Scientist: Which surface of RefZ, the forespore capture DNA-binding protein from Bacillales, does this nanobody cover?

Target: MKQERDTVSKRSVIQAAIQLFNNKGFHGTSVRDIASKAEVNVALISYYFNGKKGLAEFLMTSFLEGYVKEIEAAYQQLEGHSAKTCLIDAIERVMEYQYLNRQLARFVHREITFDSVLVREIMTTYLAKEKYYFTRILEVGFARKEFRPQPIDYIVMQMKGMLSMPFLHPQYILEVHHIQPNERYFIEKYNKQLYQWIQLTVCKEKKWDERPLVMNG

Starting nanobody: QVQLQESGGGLVQPGGSLRLSCAASGFTINDYTMSWVRQAPGEGREWVSDIIAEVSLTFYADSVKGRFTIARDNVKNTLYLLMDSLKSDDTAVYYCARNDSEYILLVDELKHWGQGTQVTVSS

Predicted complex (target, then binder):
Amino acid sequence: MKQERDTVSKRSVIQAAIQLFNNKGFHGTSVRDIASKAEVNVALISYYFNGKKGLAEFLMTSFLEGYVKEIEAAYQQLEGHSAKTCLIDAIERVMEYQYLNRQLARFVHREITFDSVLVREIMTTYLAKEKYYFTRILEVGFARKEFRPQPIDYIVMQMKGMLSMPFLHPQYILEVHHIQPNERYFIEKYNKQLYQWIQLTVCKEKKWDERPLVMNG
Amino acid sequence: QVQLQESGGGLVQPGGSLRLSCAASGFTINDYTMSWVRQAPGEGREWVSDIIAEVSLTFYADSVKGRFTIARDNVKNTLYLLMDSLKSDDTAVYYCARNDSEYILLVDELKHWGQGTQVTVSS
């Protein structure tokens, strides 16, 4: 009973923080807001997480560890598959990961726009790994004659923008395009456009098919 | 109508493995924190594991850490408990449950349960 209550309190703090950071951001969320929503004493947040900052660090690193592992899994397929297949797999994995973790995805993407010691550590630890795996896939695809020669850093920057957009800007998608960004149908349609972009921008074009690509919807 | 249906239990020797399933209907499983709870003969219900709504964060009771893994398959709308290195102390009826609150409910406060699946670990 006491052991169950202690673990319930910790888990409730985490669940409250995820919701509040997603809705209000790190700076807009107080430790008292988290304690109130979790129905715990404020002191427990210091005890379990070293305050709001430690809680945010825990959540950001937990999300990014899983995110990078999805890209790594696709990268590891290069020995048995084409670079195009691996690139599409990486995109599918990353989009699915973010969809299933969407409460954290928005928070993380927003917070990495600020300049702080934590953000710099995240950049050098996790975002550098993201860049590394995508760069390696692109380099291997170029070496294998699957991909045209391109400025890889800029392709990776463009990909990062496209991979993060639906999760960073759900309100824009809802209010301006009148599309439900949290539905699986949306993610499937968005991914189809990403694969088209890969085909047209990254892959070598086949000479036997000169038709422009046409997408219904 | 919220429904939860556990399956995959059985008789296994100590050190063995099982995979429990919980098929959910009437709701999207990713939208809720989901739990596994067990009840040994003549004992109260014991929390085993959680997976948090809309994120991949998981938590385990000390008695099962390192041996059990909770997982969610959102395509099949199904919760899993992968049990390895089973011990006689793991003998229980296992239930999946849905957390209906903005905070983590105690086991006795959970309202949506399955019928349970029996796991028996004996030589």
């Amino acid at each position: 009973m006491k052991q169950e209550r202690d673990t319930v309190s910790k888990r409730s703090v985490i669940q409250a923080a995820i919701q509040l950071f997603n809705n209000k951001g790190f700076h807009g969320t107080s430790v008292r807001d988290i304690a109130s929503k979790a129905e715990v004493n404020v002191a427990l947040i210091s005890y379990y997480f070293n305050g709001k900052k430690g809680l945010a660090e825990f959540l950001m690193t937990s999300f990014l560890e899983g995110y990078v592992k999805e890209i790594e899994a696709a990268y590891q397929q290069l020995e048995g598959h084409s670079a195009k297949t691996c690139l599409i797999d990486a995109i599918e994995r990353v989009m699915e990961y973010q969809y299933l973790n969407r409460q954290l995805a928005r928070f993380v993407h927003r917070e990495i726009t600020f300049d702080s010691v934590l953000v710099r550590e995240i950049m050098t630890t996790y975002l550098a790994k993201e860049k590394y795996y995508f760069t390696r896939i692109l380099e291997v695809g170029f070496a294998r004659k699957e991909f045209r020669p391109q400025p890889i850093d800029y392709i990776v920057m463009q990909m990062k923008g496209m991979l993060s957009m639906p999760f960073l800007h759900p309100q824009y998608i809802l209010e301006v395009h009148h599309i439900q960004p949290n539905e699986r149908y949306f993610i499937e349609k968005y991914n189809k456009q990403l694969y088209q972009w890969i085909q047209l921008t990254v892959c070598k074009e086949k000479k036997w098919d000169e038709r422009p690509l046409v997408m219904n919807g | 109508q919220v429904q939860l249906q556990e399956s995959g239990g059985g008789l296994v020797q100590p050190g063995g493995s099982l995979r429990l399933s919980c098929a959910a209907s009437g709701f999207t499983i990713n939208d809720y924190t989901m739990s596994w709870v067990r009840q040994a003969p003549g004992e109260g219900r014991e929390w085993v594991s959680d997976i948090i709504a809309e994120v991949s964060l998981t938590f385990y009771a000390d008695s099962v850490k390192g041996r059990f893994t909770i997982a969610r398959d959102n395509v099949k709308n199904t919760l899993y408990l992968l049990m390895d290195s089973l011990k006689s102390d793991d003998t229980a009826v296992y239930y999946c449950a849905r957390n209906d609150s903005e905070y983590i409910l105690l086991v006795d406060e959970l309202k949506h349960w399955g019928q349970g699946t029996q796991v028996t670990v004996s030589s």

Colleague: A mostly helical patch, including RefZ's Val8 to Ile18, Lys37, Glu39, and Leu100 to Leu104. Numbering runs sequentially along each chain, with no antibody scheme. Nothing here is measured; all structures and binding effects are computed. Each mutant is compared with the template, the best design so far.

Scientist: In which direction does Glu54Gly, in the nanobody's CDR2, push predicted binding?

Colleague: Sharply upward, making this the template. Glutamate forms a salt bridge with RefZ's Arg102 and hydrogen-bonds to its Gln103. Glycine gives those up, but keeps a backbone bond to Arg102 and adds one to Gln103. Removing the side chain probably helps the backbones pair.

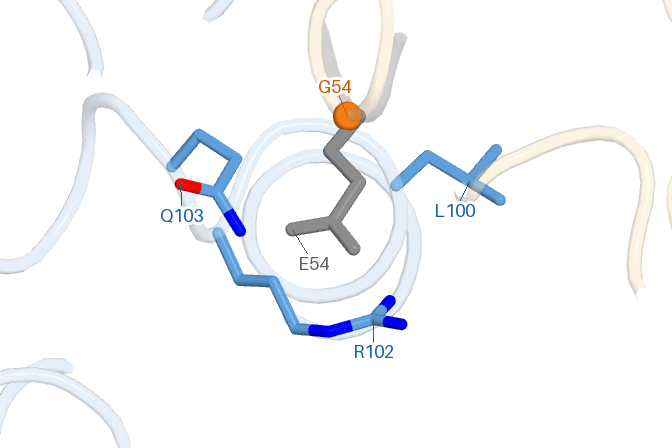
Glu54Gly, with the old residue gray, the new orange, and target Leu100, Arg102 and Gln103 blue. Throughout, dashed lines are the polar contacts of just the one model drawn; the text counts only contacts that most of the models share.

Scientist: Is Val55Thr with Ser56Thr beneficial, detrimental or neutral?

Colleague: Beneficial in the prediction, and both carry forward. Thr55 retains valine's contacts with target Ile18 and Leu104, adding a backbone bond to Leu100. Thr56 keeps serine's bonds to target Asn101 and now nestles against it and Leu100. Neither substitution can be credited alone.

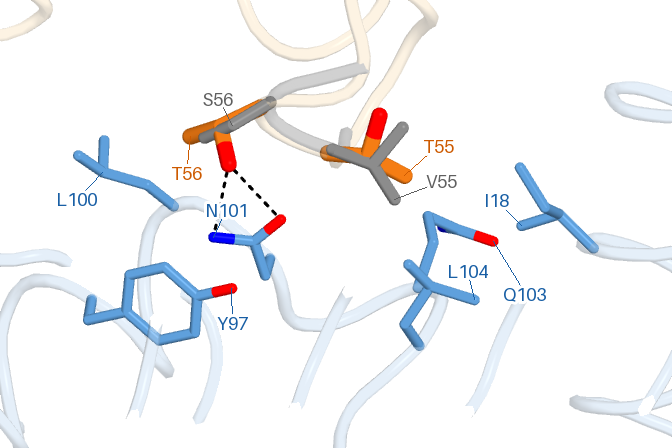
Val55Thr and Ser56Thr with target Ile18, Leu100, Asn101 and Leu104.

Scientist: Would Ala53Leu outcompete the template?

Colleague: It is predicted to, and becomes the new template. Alanine only grazes RefZ's Gln103, whereas leucine lies against Gln15, Gln19 and Gln103, apparently filling the space among these glutamines.

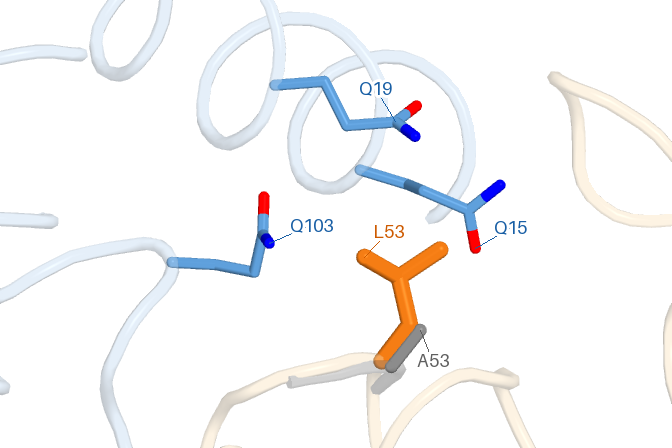
Ala53Leu with target Gln15, Gln19 and Gln103.

Scientist: Which way does Leu106Gly, in CDR3, move binding?

Colleague: Predicted binding stays about level, so the template stands. Leucine rests on target Val8 and glycine makes no lasting contact, suggesting that this packing is dispensable.

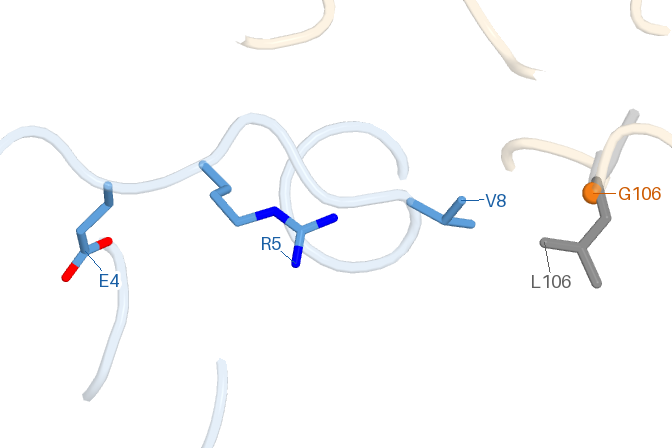
Leu106Gly with target Glu4, Arg5 and Val8.

Scientist: What label fits Tyr103His, in the same loop?

Colleague: Neutral, as modelled, so tyrosine stays. Either ring sits against RefZ's Ala38 and Glu39. Histidine adds a hydrogen bond to that glutamate, perhaps merely replacing bonds to water.

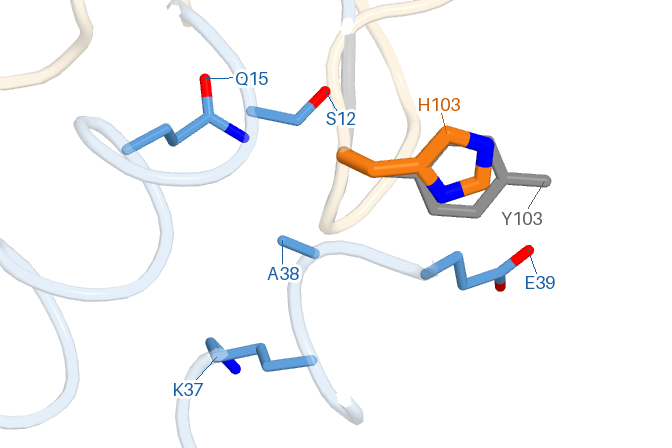
Tyr103His with target Lys37, Ala38 and Glu39.

Scientist: Would Thr55Ile beat the template?

Colleague: No, it is expected to lose badly. Isoleucine leaves threonine's place against target Ile18 and Leu104, contacting Leu100 and Asn101, and the binder's Gly54 loses its backbone bonds. Since valine also fits that place, extra bulk is the likely problem.

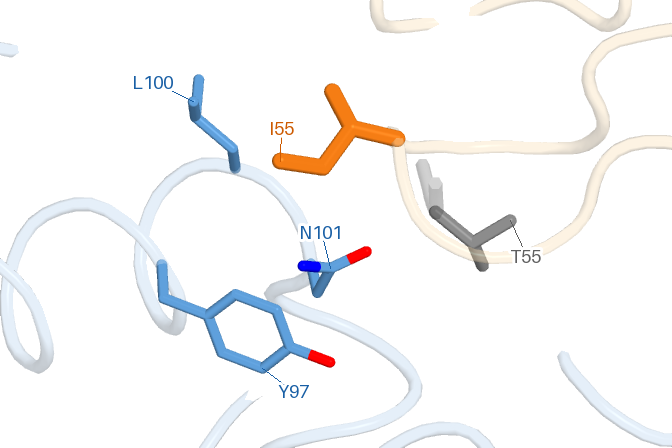
Thr55Ile with target Tyr97, Leu100 and Asn101, the old binder overlaid on the new pose.

Scientist: Where does Thr33Asn, in CDR1, send predicted binding?

Colleague: Steeply down. Both residues hydrogen-bond to RefZ's Gln15, but the binder's Ile52 and Leu53 stop packing there, and Leu53 also leaves target Gln19. Asparagine seems to preserve the bond at its neighbours' expense.

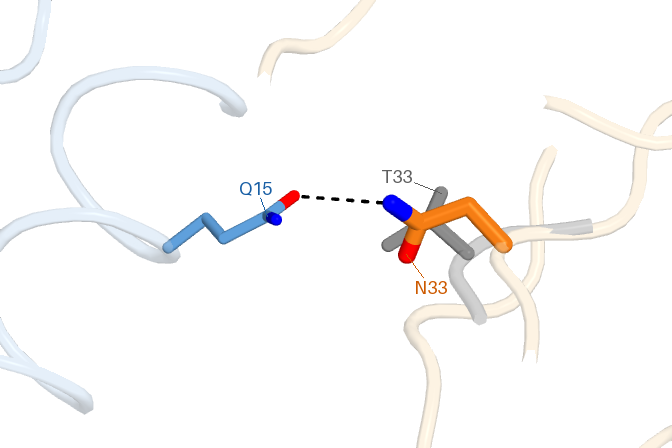
Thr33Asn with target Gln15.

Scientist: How would you class Asn99Val, in CDR3?

Colleague: Detrimental, by prediction. Asparagine just brushes target Gln15, and valine has no stable partner. The cost may come through loop shape: binder Ser101 loses its backbone bond to that glutamine, and Leu106 leaves target Val8.

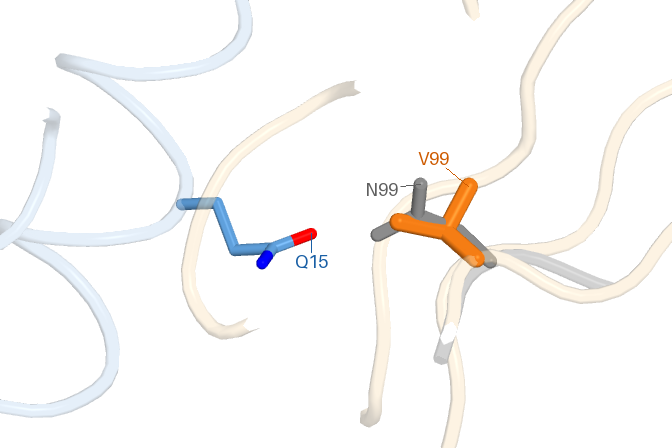
Asn99Val with target Gln15.

Scientist: Would Leu106Ile win against the template?

Colleague: No, it is predicted to fall far behind. Contact with target Val8 disappears, but glycine loses that harmlessly. Here the binder's Ile52, Leu53 and Thr56 also shed contacts, so branching near the backbone may shift how the nanobody sits.

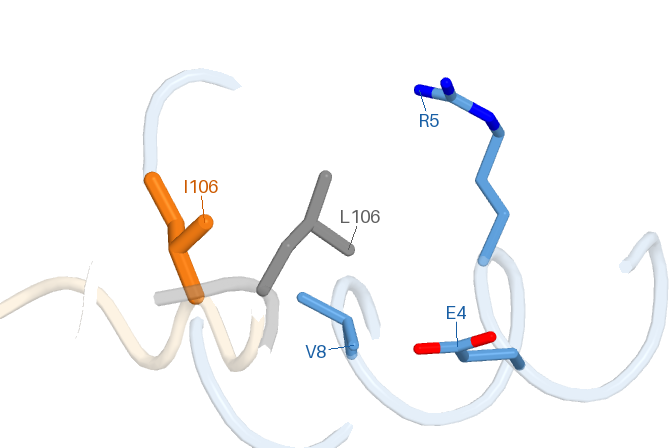
Leu106Ile with target Glu4, Arg5 and Val8.

Scientist: Which way do Phe59Tyr in CDR2 and Glu102Arg in CDR3 take binding together?

Colleague: Far downward, as computed. Tyrosine keeps phenylalanine's contacts with RefZ's Arg11 and Ile14. Arginine trades glutamate's salt bridge and packing with target Lys37 for a bridge to Glu39. That may be a poor exchange, but either substitution could be responsible.

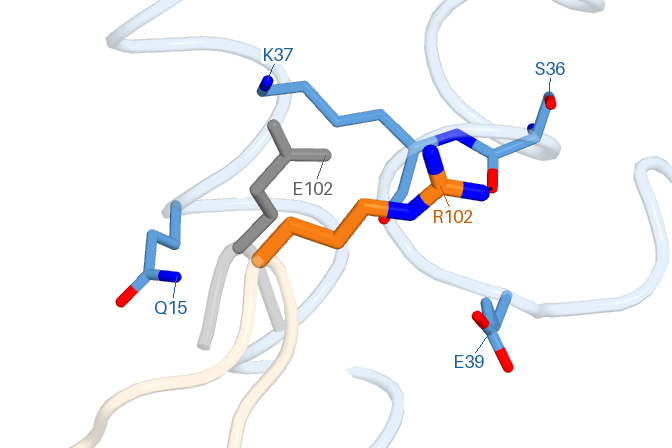
Glu102Arg with target Gln15, Lys37 and Glu39.

Scientist: And your label for Leu53Pro with Ile104Gly?

Colleague: Strongly detrimental in the prediction. Proline gives up most of leucine's contact with the target glutamines. In CDR3, Ile104 fits against RefZ's Val8, Arg11 and Ser12, with a backbone bond to Ser12, while glycine scarcely reaches that helix. Both losses plausibly matter.

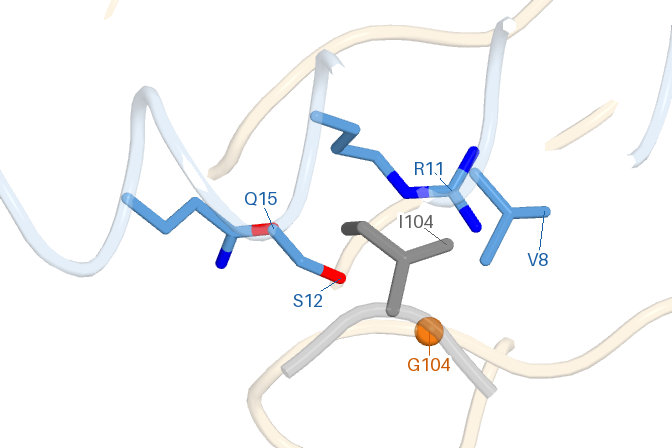
Ile104Gly with target Val8, Arg11 and Ser12.

Scientist: Would Leu57Ile, in CDR2, outcompete the template?

Colleague: Plausibly not; the predictions are about even, so leucine stays. It skims several target residues, including Ile14, Ile18 and Leu104. Its isomer settles more firmly on Leu104, without evident benefit.

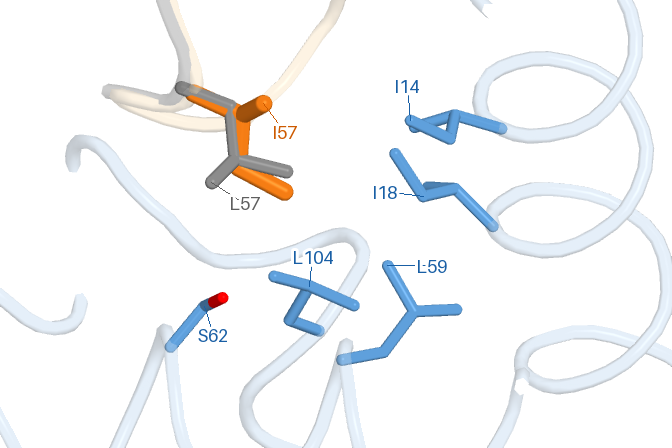
Leu57Ile with target Ile14, Ile18 and Leu104.

Scientist: In which direction does Leu53Asn push predicted binding?

Colleague: Downward. Leucine's packing dwindles to glancing contact with RefZ's Gln15 and Gln103, and binder Ile52 comes off Gln15. Polar as glutamines are, their methylene groups seem to favor a sizeable nonpolar partner.

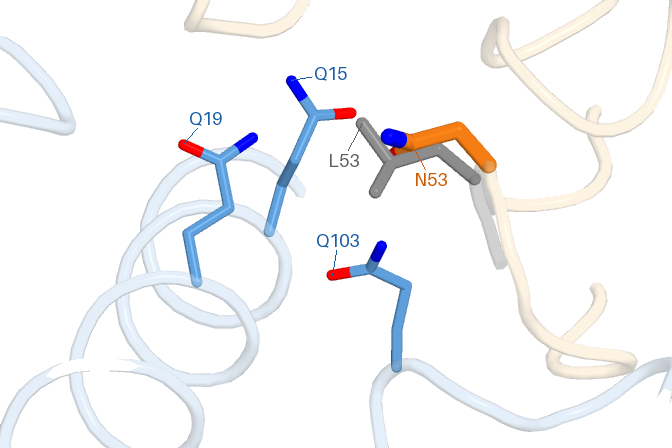
Leu53Asn with target Gln15, Gln19 and Gln103.

Scientist: Is Gly54Lys beneficial, detrimental or neutral?

Colleague: Severely detrimental, as modelled. Lysine keeps the backbone bond to target Arg102, but lies against Gln103 instead of bonding to its backbone, and binder Leu53 loses that glutamine. Again, a side chain here appears to get in the way.

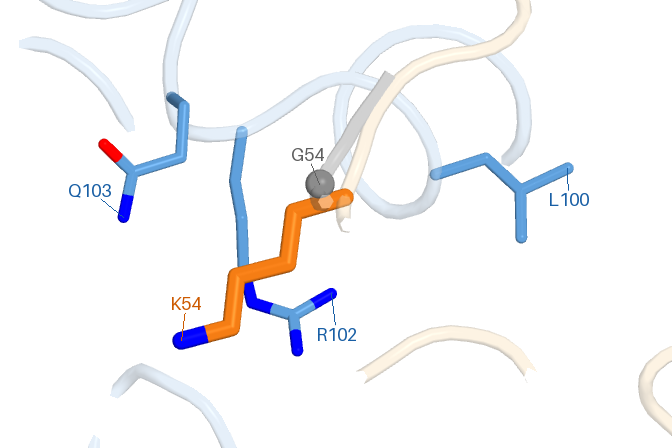
Gly54Lys with target Leu100, Arg102 and Gln103.

Scientist: Would Phe59Trp with Leu106Ser beat the template?

Colleague: No, it is expected to lose. Tryptophan keeps target Arg11 but exchanges Ile14 for Lys10, while serine lets go of target Val8. Because glycine is tolerated at 106, I suspect the larger ring, though the pair cannot settle that.

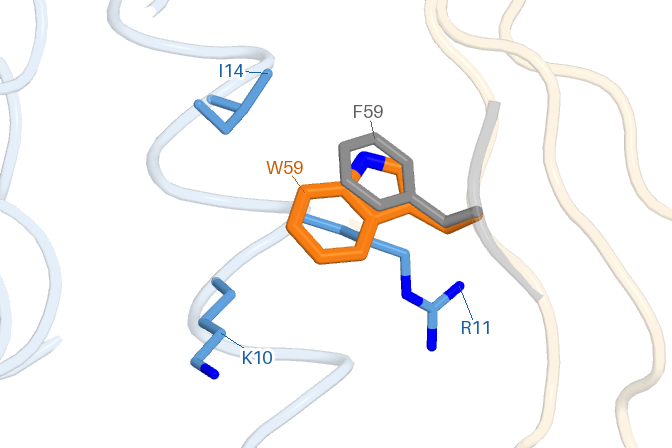
Phe59Trp with target Lys10, Arg11 and Ile14.

Scientist: Where does Gly54Glu take predicted binding?

Colleague: Down. The salt bridge to RefZ's Arg102 returns, but glycine's backbone bonds go, and binder Leu53 loses target Gln19 and Gln103. Charge pairing apparently cannot repay the lost fit.

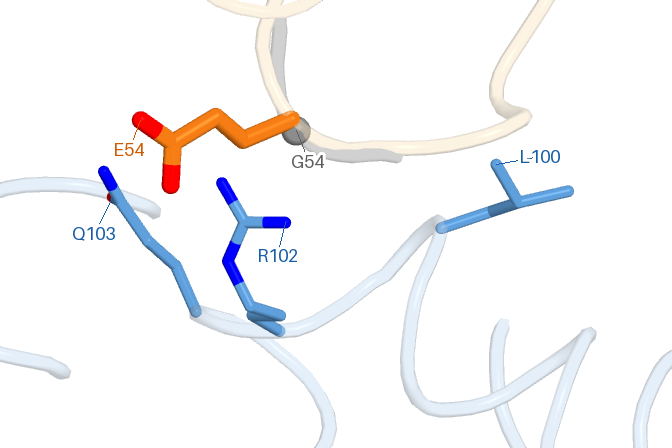
Gly54Glu with target Leu100, Arg102 and Gln103.

Scientist: How do you class Asn30Trp, in CDR1, with Leu106Tyr?

Colleague: Neutral by prediction, so neither is kept. Where asparagine hardly reaches, tryptophan covers target Arg102 and Gln103 and bonds to Leu100's backbone. Tyrosine contacts target Arg5 as well as Val8. However, binder Thr55 and Asn74 lose interactions with target Leu100, possibly cancelling the gains.

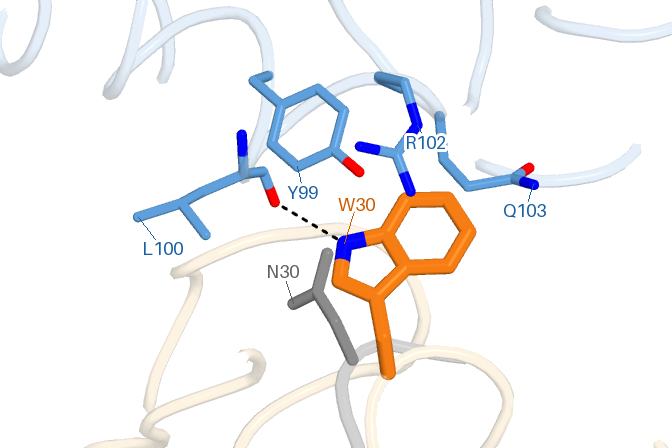
Asn30Trp with target Leu100, Arg102 and Gln103.

Scientist: Would Leu53Gln with Phe59Asp outcompete the template?

Colleague: No, it is predicted to lose heavily. No reliable binding arrangement emerges, so there are no new contacts to explain why. Polar residues may sacrifice leucine's packing among RefZ's glutamines and phenylalanine's against its Arg11 and Ile14.

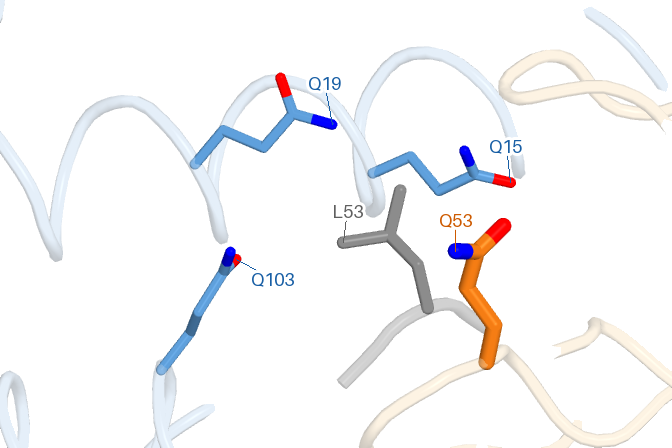
Leu53Gln with target Gln15, Gln19 and Gln103.

Scientist: Which design comes out best overall?

Colleague: The one carrying Ala53Leu, Glu54Gly, Val55Thr and Ser56Thr, all in CDR2. It is predicted to bind far better than the start, with a confidently modelled interface.

Final nanobody: QVQLQESGGGLVQPGGSLRLSCAASGFTINDYTMSWVRQAPGEGREWVSDIILGTTLTFYADSVKGRFTIARDNVKNTLYLLMDSLKSDDTAVYYCARNDSEYILLVDELKHWGQGTQVTVSS

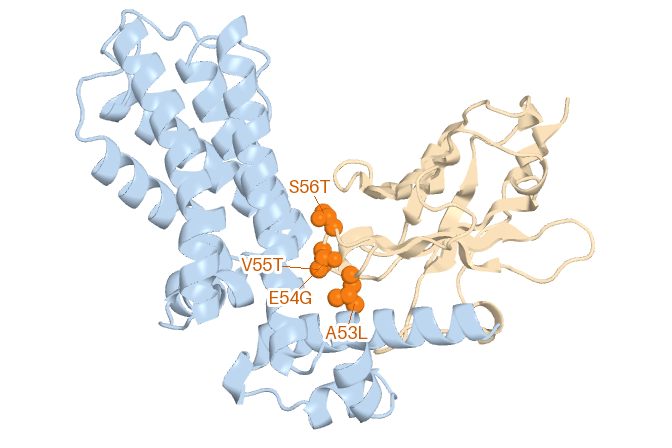
The final complex, with RefZ pale blue, the nanobody pale orange and side chains that differ from the start as orange spheres.

Scientist: So what does RefZ want from a binder?

Colleague: The predictions favor a close-fitting CDR2: leucine at 53 among the target glutamines, glycine at 54 for backbone pairing, and compact threonines at 55 and 56. They also favor keeping the binder's Thr33 and Asn99 near target Gln15. Its aromatic Phe59, acidic Glu102 and hydrophobic Ile104 look worth retaining, though that evidence comes from paired substitutions.

Binder positions 57 and 103 tolerate similar side chains, and 106 accepts glycine but not isoleucine. The predictions argue against charged side chains at 54, extra bulk at 55 and a short polar residue at 53. On this surface, an added contact seems worth little if it unseats its neighbours.